Changing a nanobody against an Xcc1710-like domain

The starting design is a 118-residue nanobody (VHH) directed at an Xcc1710-like domain-containing protein from Betaproteobacteria. All structures here are models, and every effect on binding comes from calculation rather than experiment.

Target sequence: MKLHEQRVAHLNTVTGYGPGYIEINGARHAGNLIVVAAAVQSWAVAGFESLQRQDFDPVLSHEPEVVLLGTGLRHRLVHPALTASLARAGVALEAMDTRAACRTYNILVSDGRRVAGALLQEVAGS

Starting nanobody: QVQLQESGGGLVQPGGSLRLSCAASGSTDSIIAMGWYRQVPGKERELVATILRGGNTLFADSARGRFTISRGNAKNTVYLQMNNLKPEDTAVYYCWSITLRDMTEKTWGQGTQVTVSS

Folding the sequences together gives this model.
């Protein structure tokens, strides 16, 4: 029986993306997402412009070394107060467009780092 | 394409310092992260340090507190400052990068030898 070996080898990686979805391990996910090595979760936020420190509480519960904020179709600058508040909690925040965040997440997770992807998805018209 | 060229390796006494450089050329605007791995003969490569496009850095436990990673003014060059070197730091050091085009693969340099010996 090899149940233990199967569970130990599972890691969430981004395997693709398209309009309105991100594919994690072959499965499509709509909406904003939190991705870590062991979990994929919906991220209940209204959008980039309304992000507040407490919106990151479900992300920080995974105790990441770094949070990769995917800001959608293009890189958008995070308000310095938000970055500073996460830094006071000992967490680096790196903002980039969501495609870049997915690629960076895959590299960091494959390197064994504790990375969380906090990924905003842009729908048509964003 | 991105090409990477390391420099700065050499022989150093225990407790000494070296600064490694990695110059990137080609399609450098697409780079989203760079860093360093090292390989001791007979062992697997291990991560040393990563620098992200926004400037955040990550270090392996073996490097934390002794090494720093930084980017030059033009952002096409990455430096690894290694202080208080120990014989255990002896390895070939490889620069690496990832770009928007490469979903899962790093681009690697040719490596530079660091030898820490009394």
């Amino acid at each position: 029986m090899k149940l233990h070996e199967q569970r130990v080898a599972h890691l969430n990686t981004v395997t693709g993306y398209g309009p309105g979805y991100i594919e994690i391990n072959g499965a499509r996910h709509a909406g904003n997402l939190i991705v870590v090595a062991a979990a994929v979760q919906s991220w209940a936020v209204a959008g980039f412009e309304s992000l507040q420190r407490q919106d990151f509480d479900p992300v920080l519960s995974h105790e990441p070394e770094v949070v990769l904020l995917g800001t959608g179709l293009r890189h958008r600058l995070v308000h310095p107060a938000l970055t500073a508040s996460l830094a006071r909690a000992g967490v680096a925040l790196e903002a980039m467009d969501t495609r870049a965040a997915c690629r960076t997440y895959n590299i960091l997770v494959s390197d064994g780092r504790r990375v969380a992807g906090a990924l905003l998805q842009e729908v048509a018209g964003s | 394409q991105v090409q990477l060229q390391e420099s700065g390796g050499g022989l150093v006494q225990p407790g000494g310092s070296l600064r490694l450089s990695c110059a990137a050329s080609g399609s450098t605007d697409s780079i989203i992260a760079m860093g360093w791995y090292r390989q001791v003969p007979g062992k697997e490569r291990e991560l040393v340090a990563t620098i992200l496009r926004g400037g955040n850095t990550l270090f392996a436990d073996s490097a934390r507190g002794r090494f720093t990673i930084s980017r030059g003014n033009a952002k096409n060059t990455v430096y690894l400052q290694m202080n208080n070197l120990k014989p255990e730091d002896t390895a070939v050091y490889y620069c690496w990068s990832i770009t928007l085009r490469d979903m899962t693969e790093k681009t690697w340099g040719q490596g530079t030898q660091v030898t820490v010996s009394s």

Numbering runs sequentially along each chain and follows no antibody scheme. The nanobody's CDR3 lies along a helical stretch of the target that includes R103, I107 and D111, with CDR1 next to target A100. CDR2 meets the strand bearing target A92, L93 and E94, while framework residues Y37 and L47 reach target D111 and R113, respectively.

Each round alters the incumbent, the best design so far, and is compared with it. Changes carry forward only when the variant becomes the new incumbent.

1. In CDR3, K106 forms a salt bridge with target D111. What does K106→S do to the design? Result: Predicted binding is much weaker, and the model cannot place the nanobody with confidence. Serine is short and neutral, so losing the charge pair is the likely cause.

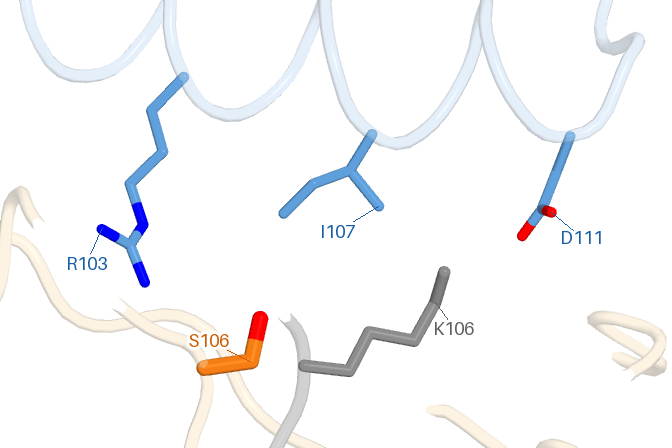
K106→S beside target R103, I107 and D111, with the old side chain in gray, the new one in orange and target residues in blue. Here and below, any dashes link polar atoms that lie close in one sampled model; the text counts only contacts that most of the models share.

2. The backbone of CDR2 residue G54 makes a hydrogen bond to target E94. How does G54→P fare? Result: The calculation strongly disfavors it and finds no reliable binding arrangement. Proline restricts the backbone and lacks an amide hydrogen, either of which could upset the loop's fit against E94.

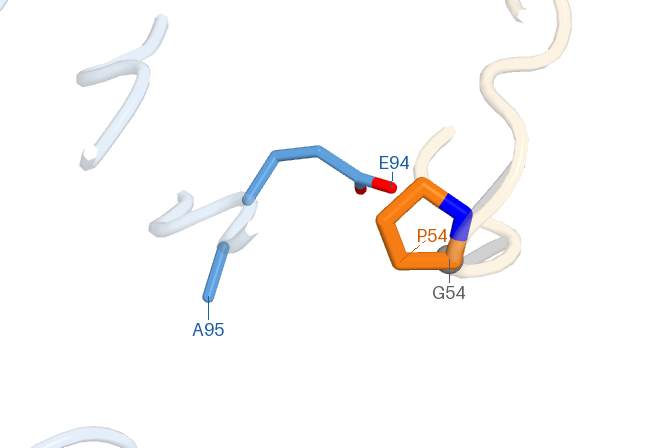
G54→P, laid onto the incumbent's pose, with target E94 and A95.

3. L58 in CDR2 rests against target V66 and L108. What happens with L58→M? Result: The rank is about the same, so leucine stays. Methionine keeps those contacts and also reaches target R113, while nanobody K106 picks up target I107. Another long, nonpolar side chain seems to serve this greasy patch equally well.

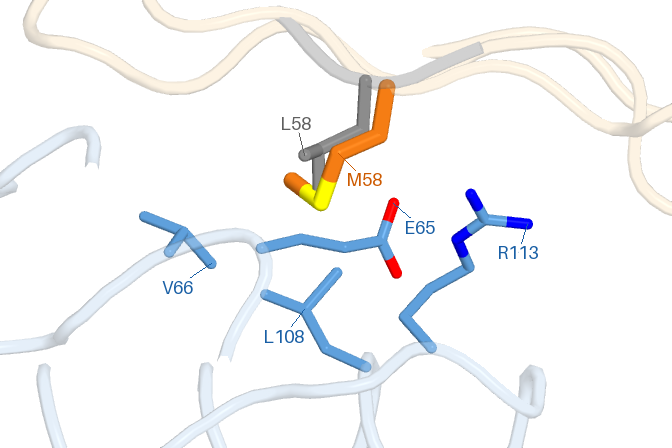
L58→M with target E65, V66, L108 and R113.

4. In CDR3, D102 hydrogen-bonds through its backbone to target R103, and M103 lies against target Y17. What is the effect of D102→G/M103→L? Result: The pair is predicted to be tolerated, without gain, and is not kept. Glycine preserves the backbone bond, which needs no side chain, and leucine touches target T15 as well as Y17. Nanobody L58, I98 and K106 also add contacts, to no evident benefit.

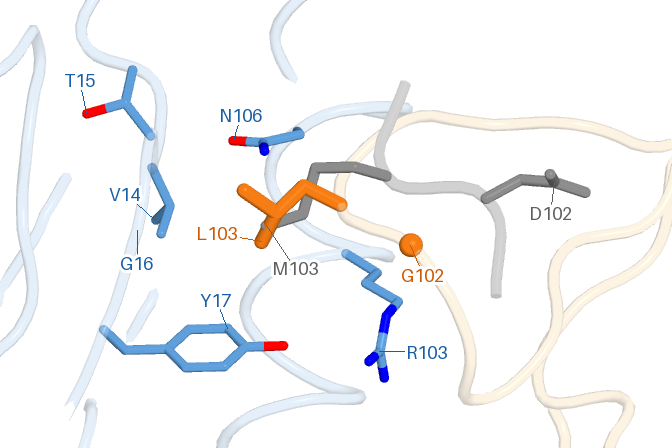
D102→G/M103→L with target residues including T15, Y17, R103 and N106.

5. CDR2 residue F59 makes a backbone hydrogen bond to target R113, and CDR3 residue I98 leans on target I107. Where does F59→L/I98→H rank? Result: It ranks higher and becomes the incumbent. Both positions keep their contacts. Elsewhere, nanobody L52 gains target L108, L58 gains target E65, and K106 gains target I107. The interface may be seating more snugly, though this round cannot divide the credit between the changes.

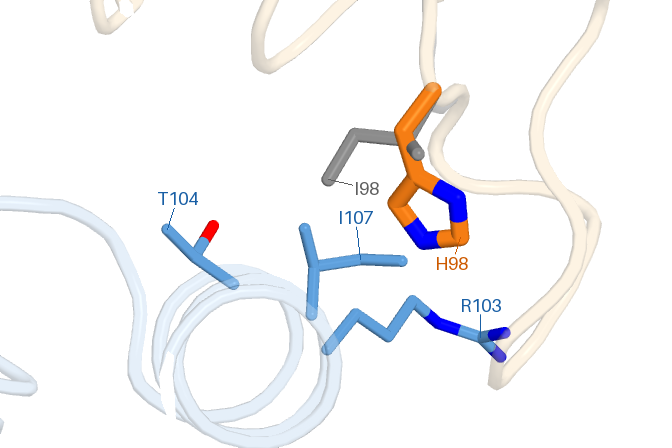
I98→H with target R103, T104 and I107.

6. Nanobody L58 now touches target E65, V66, L108 and R113. What follows from L58→V? Result: Computed binding goes down sharply. Valine retains only R113, and nanobody L52 loses target L108. New contacts, from nanobody T50 to target L108 and a salt bridge from nanobody R64 to target E65, do not compensate. Since methionine is tolerated, valine probably lacks the reach this patch requires.

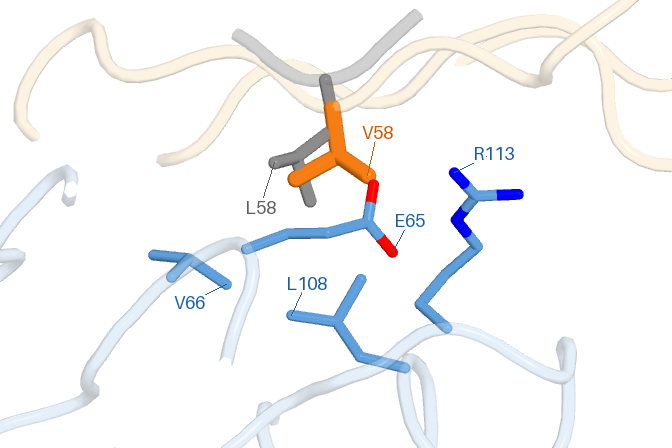
L58→V with target E65, V66, L108 and R113.

7. In this incumbent, K106 lies against target I107 while pairing with D111. How does K106→S behave in this setting? Result: It is again predicted to be highly damaging. Serine holds no lasting contact with the target. Nanobody I32 slips from target R103 and T104 to A100, and L52 leaves target L108, suggesting that the lysine helps position the wider interface.

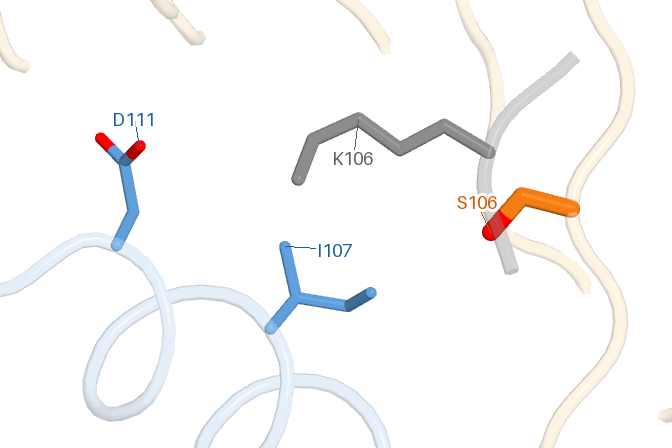
K106→S with target I107 and D111.

8. K106→N puts a neutral amide in place of the lysine that meets target I107 and D111. How does it compare? Result: The variant ranks far lower. Asparagine only grazes I107, the salt bridge is gone, and nanobody I32 and L52 shift as they do with serine. Polarity alone appears to be no substitute for length and positive charge.

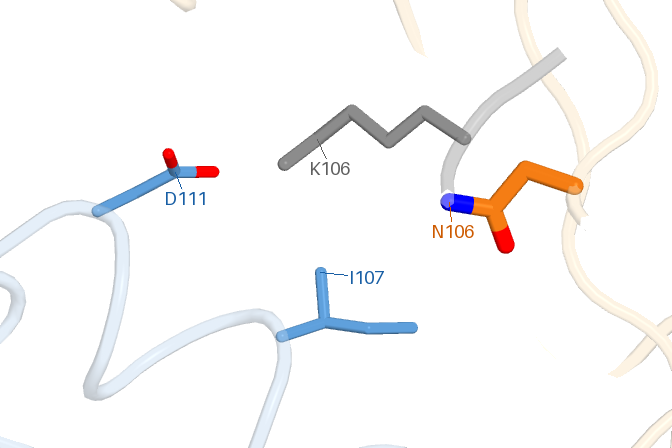
K106→N with target I107 and D111.

9. R53 in CDR2 makes only glancing contact with target E94, M96, D97 and A100. What does R53→I do? Result: Predicted binding is essentially unchanged, and the incumbent stands. Isoleucine just brushes E94. Despite the nearby acidic residues, the arginine seems too loosely engaged for its charge to matter much.

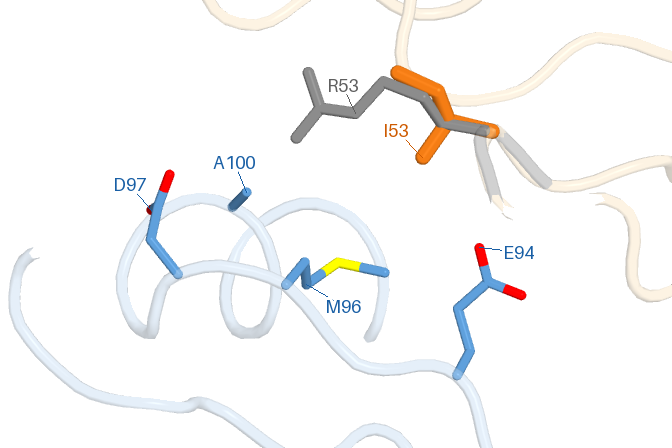
R53→I with target E94, M96, D97 and A100.

10. Nanobody G54 bonds through its backbone to target E94, while L100 in CDR3 touches target A100 and makes a backbone hydrogen bond to target R103. What comes of G54→D/L100→F? Result: The pair is heavily disfavored by the calculation, and its placement on the target is uncertain. Aspartate could be repelled by E94 or, like proline, disturb a turn suited to glycine. Neither change is tested alone, so phenylalanine may also contribute.

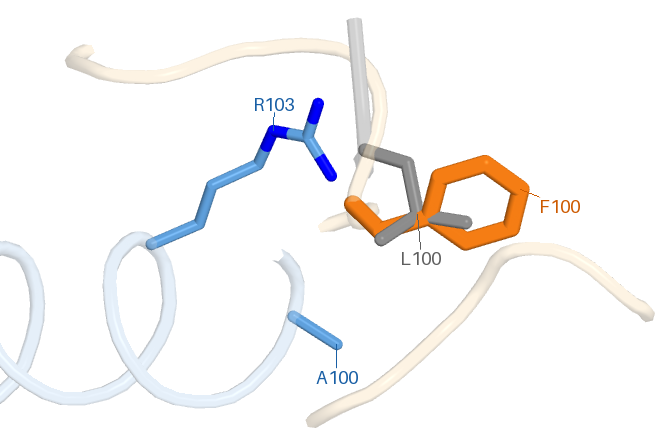
L100→F with target A100 and R103.

11. CDR2 residue L52 sits against target E94 and L108. What is the outcome of L52→Y? Result: Computed binding falls steeply, with no dependable model of the complex. A plausible explanation is that the large, rigid ring cannot fit the space leucine occupies between the target's strand and helix.

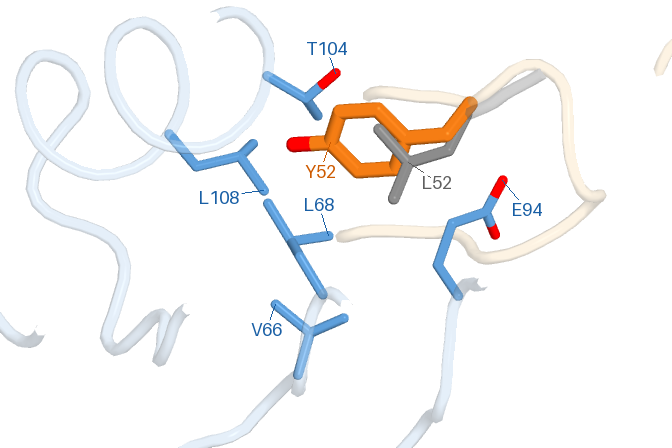
L52→Y, laid onto the incumbent's pose, with target V66, L68, E94, T104 and L108.

12. K106→W places an aromatic ring where the nanobody's lysine contacts target I107 and D111. How is it judged? Result: Predicted binding is far weaker, and the model settles on no clear arrangement. Tryptophan offers ample nonpolar surface but no charge to pair with D111, so bulk apparently cannot replace the salt bridge.

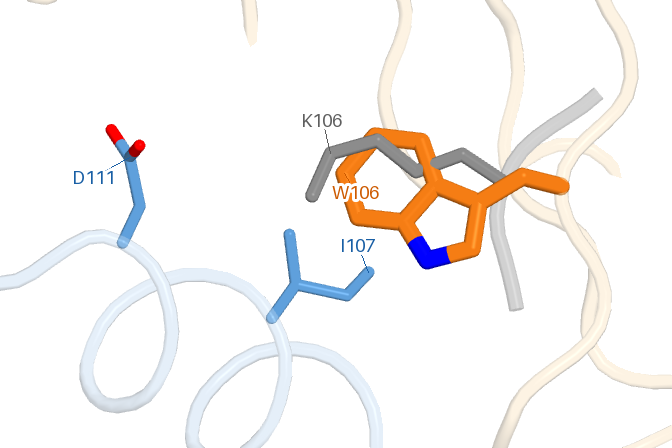
K106→W with target I107 and D111.

13. Nanobody H98 contacts target I107. What happens when H98→I restores the starting residue, with L59 left in place? Result: The design ranks lower, so histidine remains. Isoleucine still touches I107, but nonpolar contacts are lost between nanobody Y37 and target D111, L52 and target L108, and W96 and target I107. This isolates a benefit of histidine, perhaps through letting other residues settle against the helix.

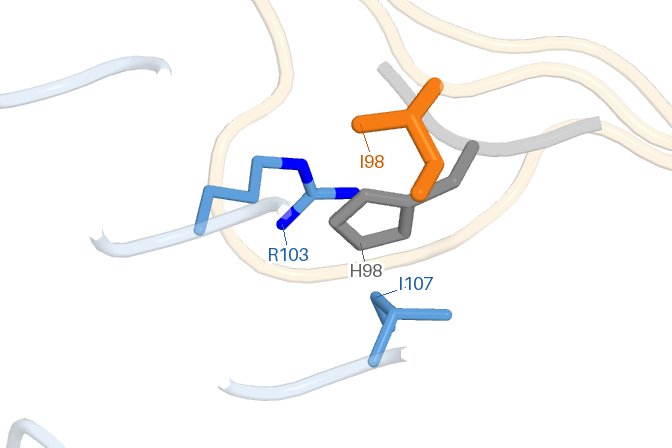
H98→I with target R103 and I107.

14. In CDR2, L52 meets target E94 and L108, and the backbone of L59 bonds to target R113. How does L52→S/L59→A perform? Result: It is predicted to be very damaging, leaving the nanobody's position unresolved. Serine may leave a gap where leucine fits, and alanine can in principle keep a backbone bond. That points toward position 52, but the pair does not separate the effects.

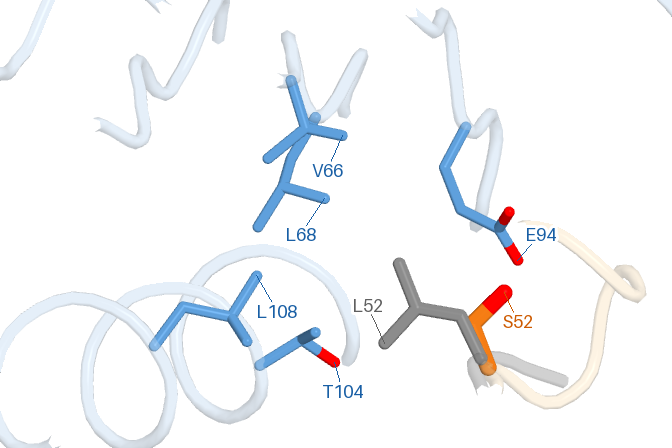
L52→S, laid onto the incumbent's pose, with target V66, L68, E94, T104 and L108.

15. I32 in CDR1 lies against target R103 and T104. What does the isomeric change I32→L bring? Result: Computed binding goes up, and this variant takes over as incumbent. Leucine contacts target A100 and R103, and nanobody M103 gains a backbone hydrogen bond to target N106. Branching farther from the backbone may fit the helix surface better and let CDR3 settle.

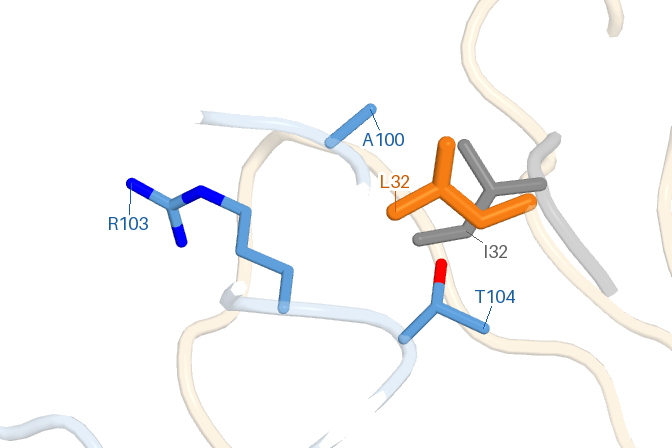
I32→L with target A100, R103 and T104.

16. Nanobody L100 touches target A100 and bonds through its backbone to target R103, while K106 engages target I107 and D111. Where does L100→W/K106→R land? Result: It ranks level with the incumbent and is not adopted. Arginine keeps the I107 contact and the salt bridge, consistent with a need for a long, positive side chain. Tryptophan keeps the backbone bond but loses A100, and nanobody L32 loses target R103. The two changes could have offsetting effects.

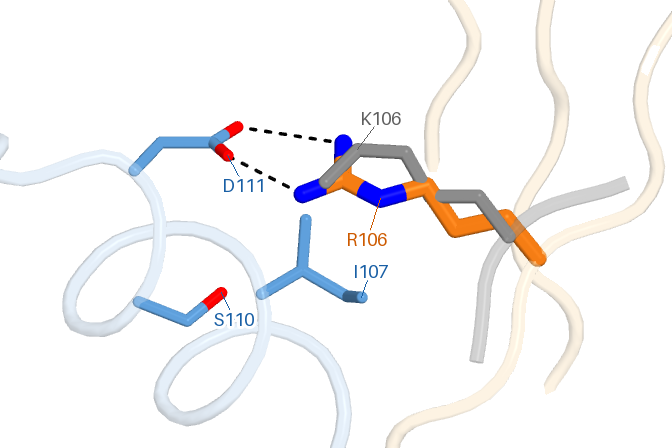
K106→R with target I107, S110 and D111.

17. L100→E puts an acid in place of the CDR3 leucine that touches target A100 and backbone-bonds to target R103. How does it fare? Result: The calculation favors it, making it the incumbent. Glutamate keeps the backbone bond, gives up A100 and sits near the like-charged target D97. These contacts do not explain the gain. Attraction to R103 is conceivable, but no salt bridge appears.

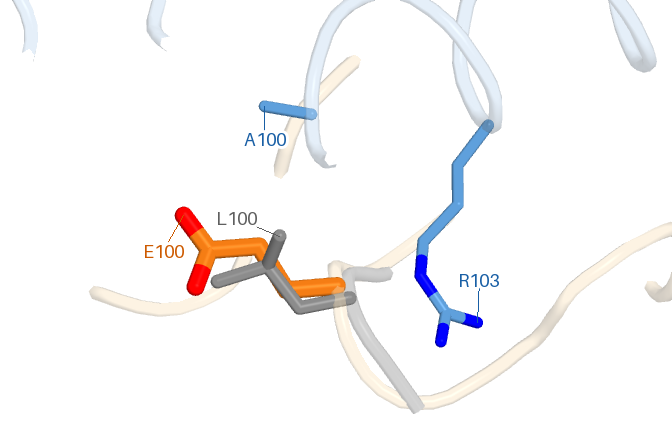
L100→E with target A100 and R103.

The best design overall carries I32→L/F59→L/I98→H/L100→E. It ranks far higher than the start, and its interface is modelled with confidence.

Final nanobody: QVQLQESGGGLVQPGGSLRLSCAASGSTDSILAMGWYRQVPGKERELVATILRGGNTLLADSARGRFTISRGNAKNTVYLQMNNLKPEDTAVYYCWSHTERDMTEKTWGQGTQVTVSS

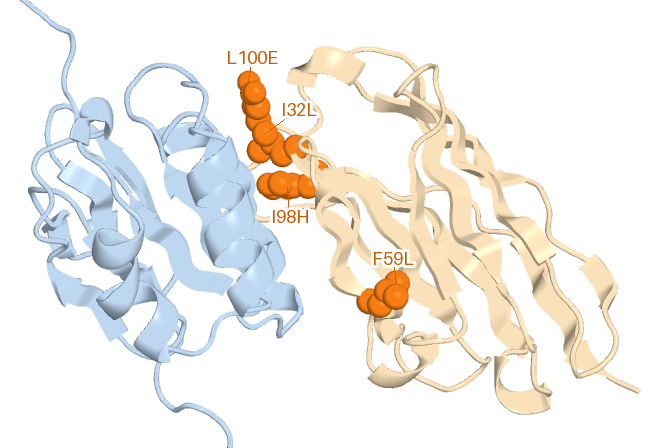
The whole final complex, with the target in pale blue, the nanobody in pale orange and side chains that differ from the start as orange spheres.

What does this target want from a binder? Along its helix, the predictions favor a long, positive side chain at nanobody position 106 to cross target I107 and pair with D111. Lysine serves, and arginine is tolerated in the one pairing tried. They also prefer leucine to isoleucine at nanobody 32, histidine to isoleucine at 98, and glutamate to leucine at 100, where the backbone bonds to target R103.

In CDR2, the predictions favor keeping glycine at 54 beside target E94, leucine at 52 against target L108, and leucine or methionine at 58 over target V66 and L108. Nanobody Y37, L47, N56 and W96 also contact the target but are never varied, and L59 has no separately demonstrated benefit. Nanobody positions 53, 102 and 103 tolerate the changes tried.

The calculations argue against neutral residues at nanobody 106, the shorter valine at 58, proline at 54 and tyrosine at 52. Aspartate at 54 and serine at 52 are also suspect, though each is tested only alongside another change.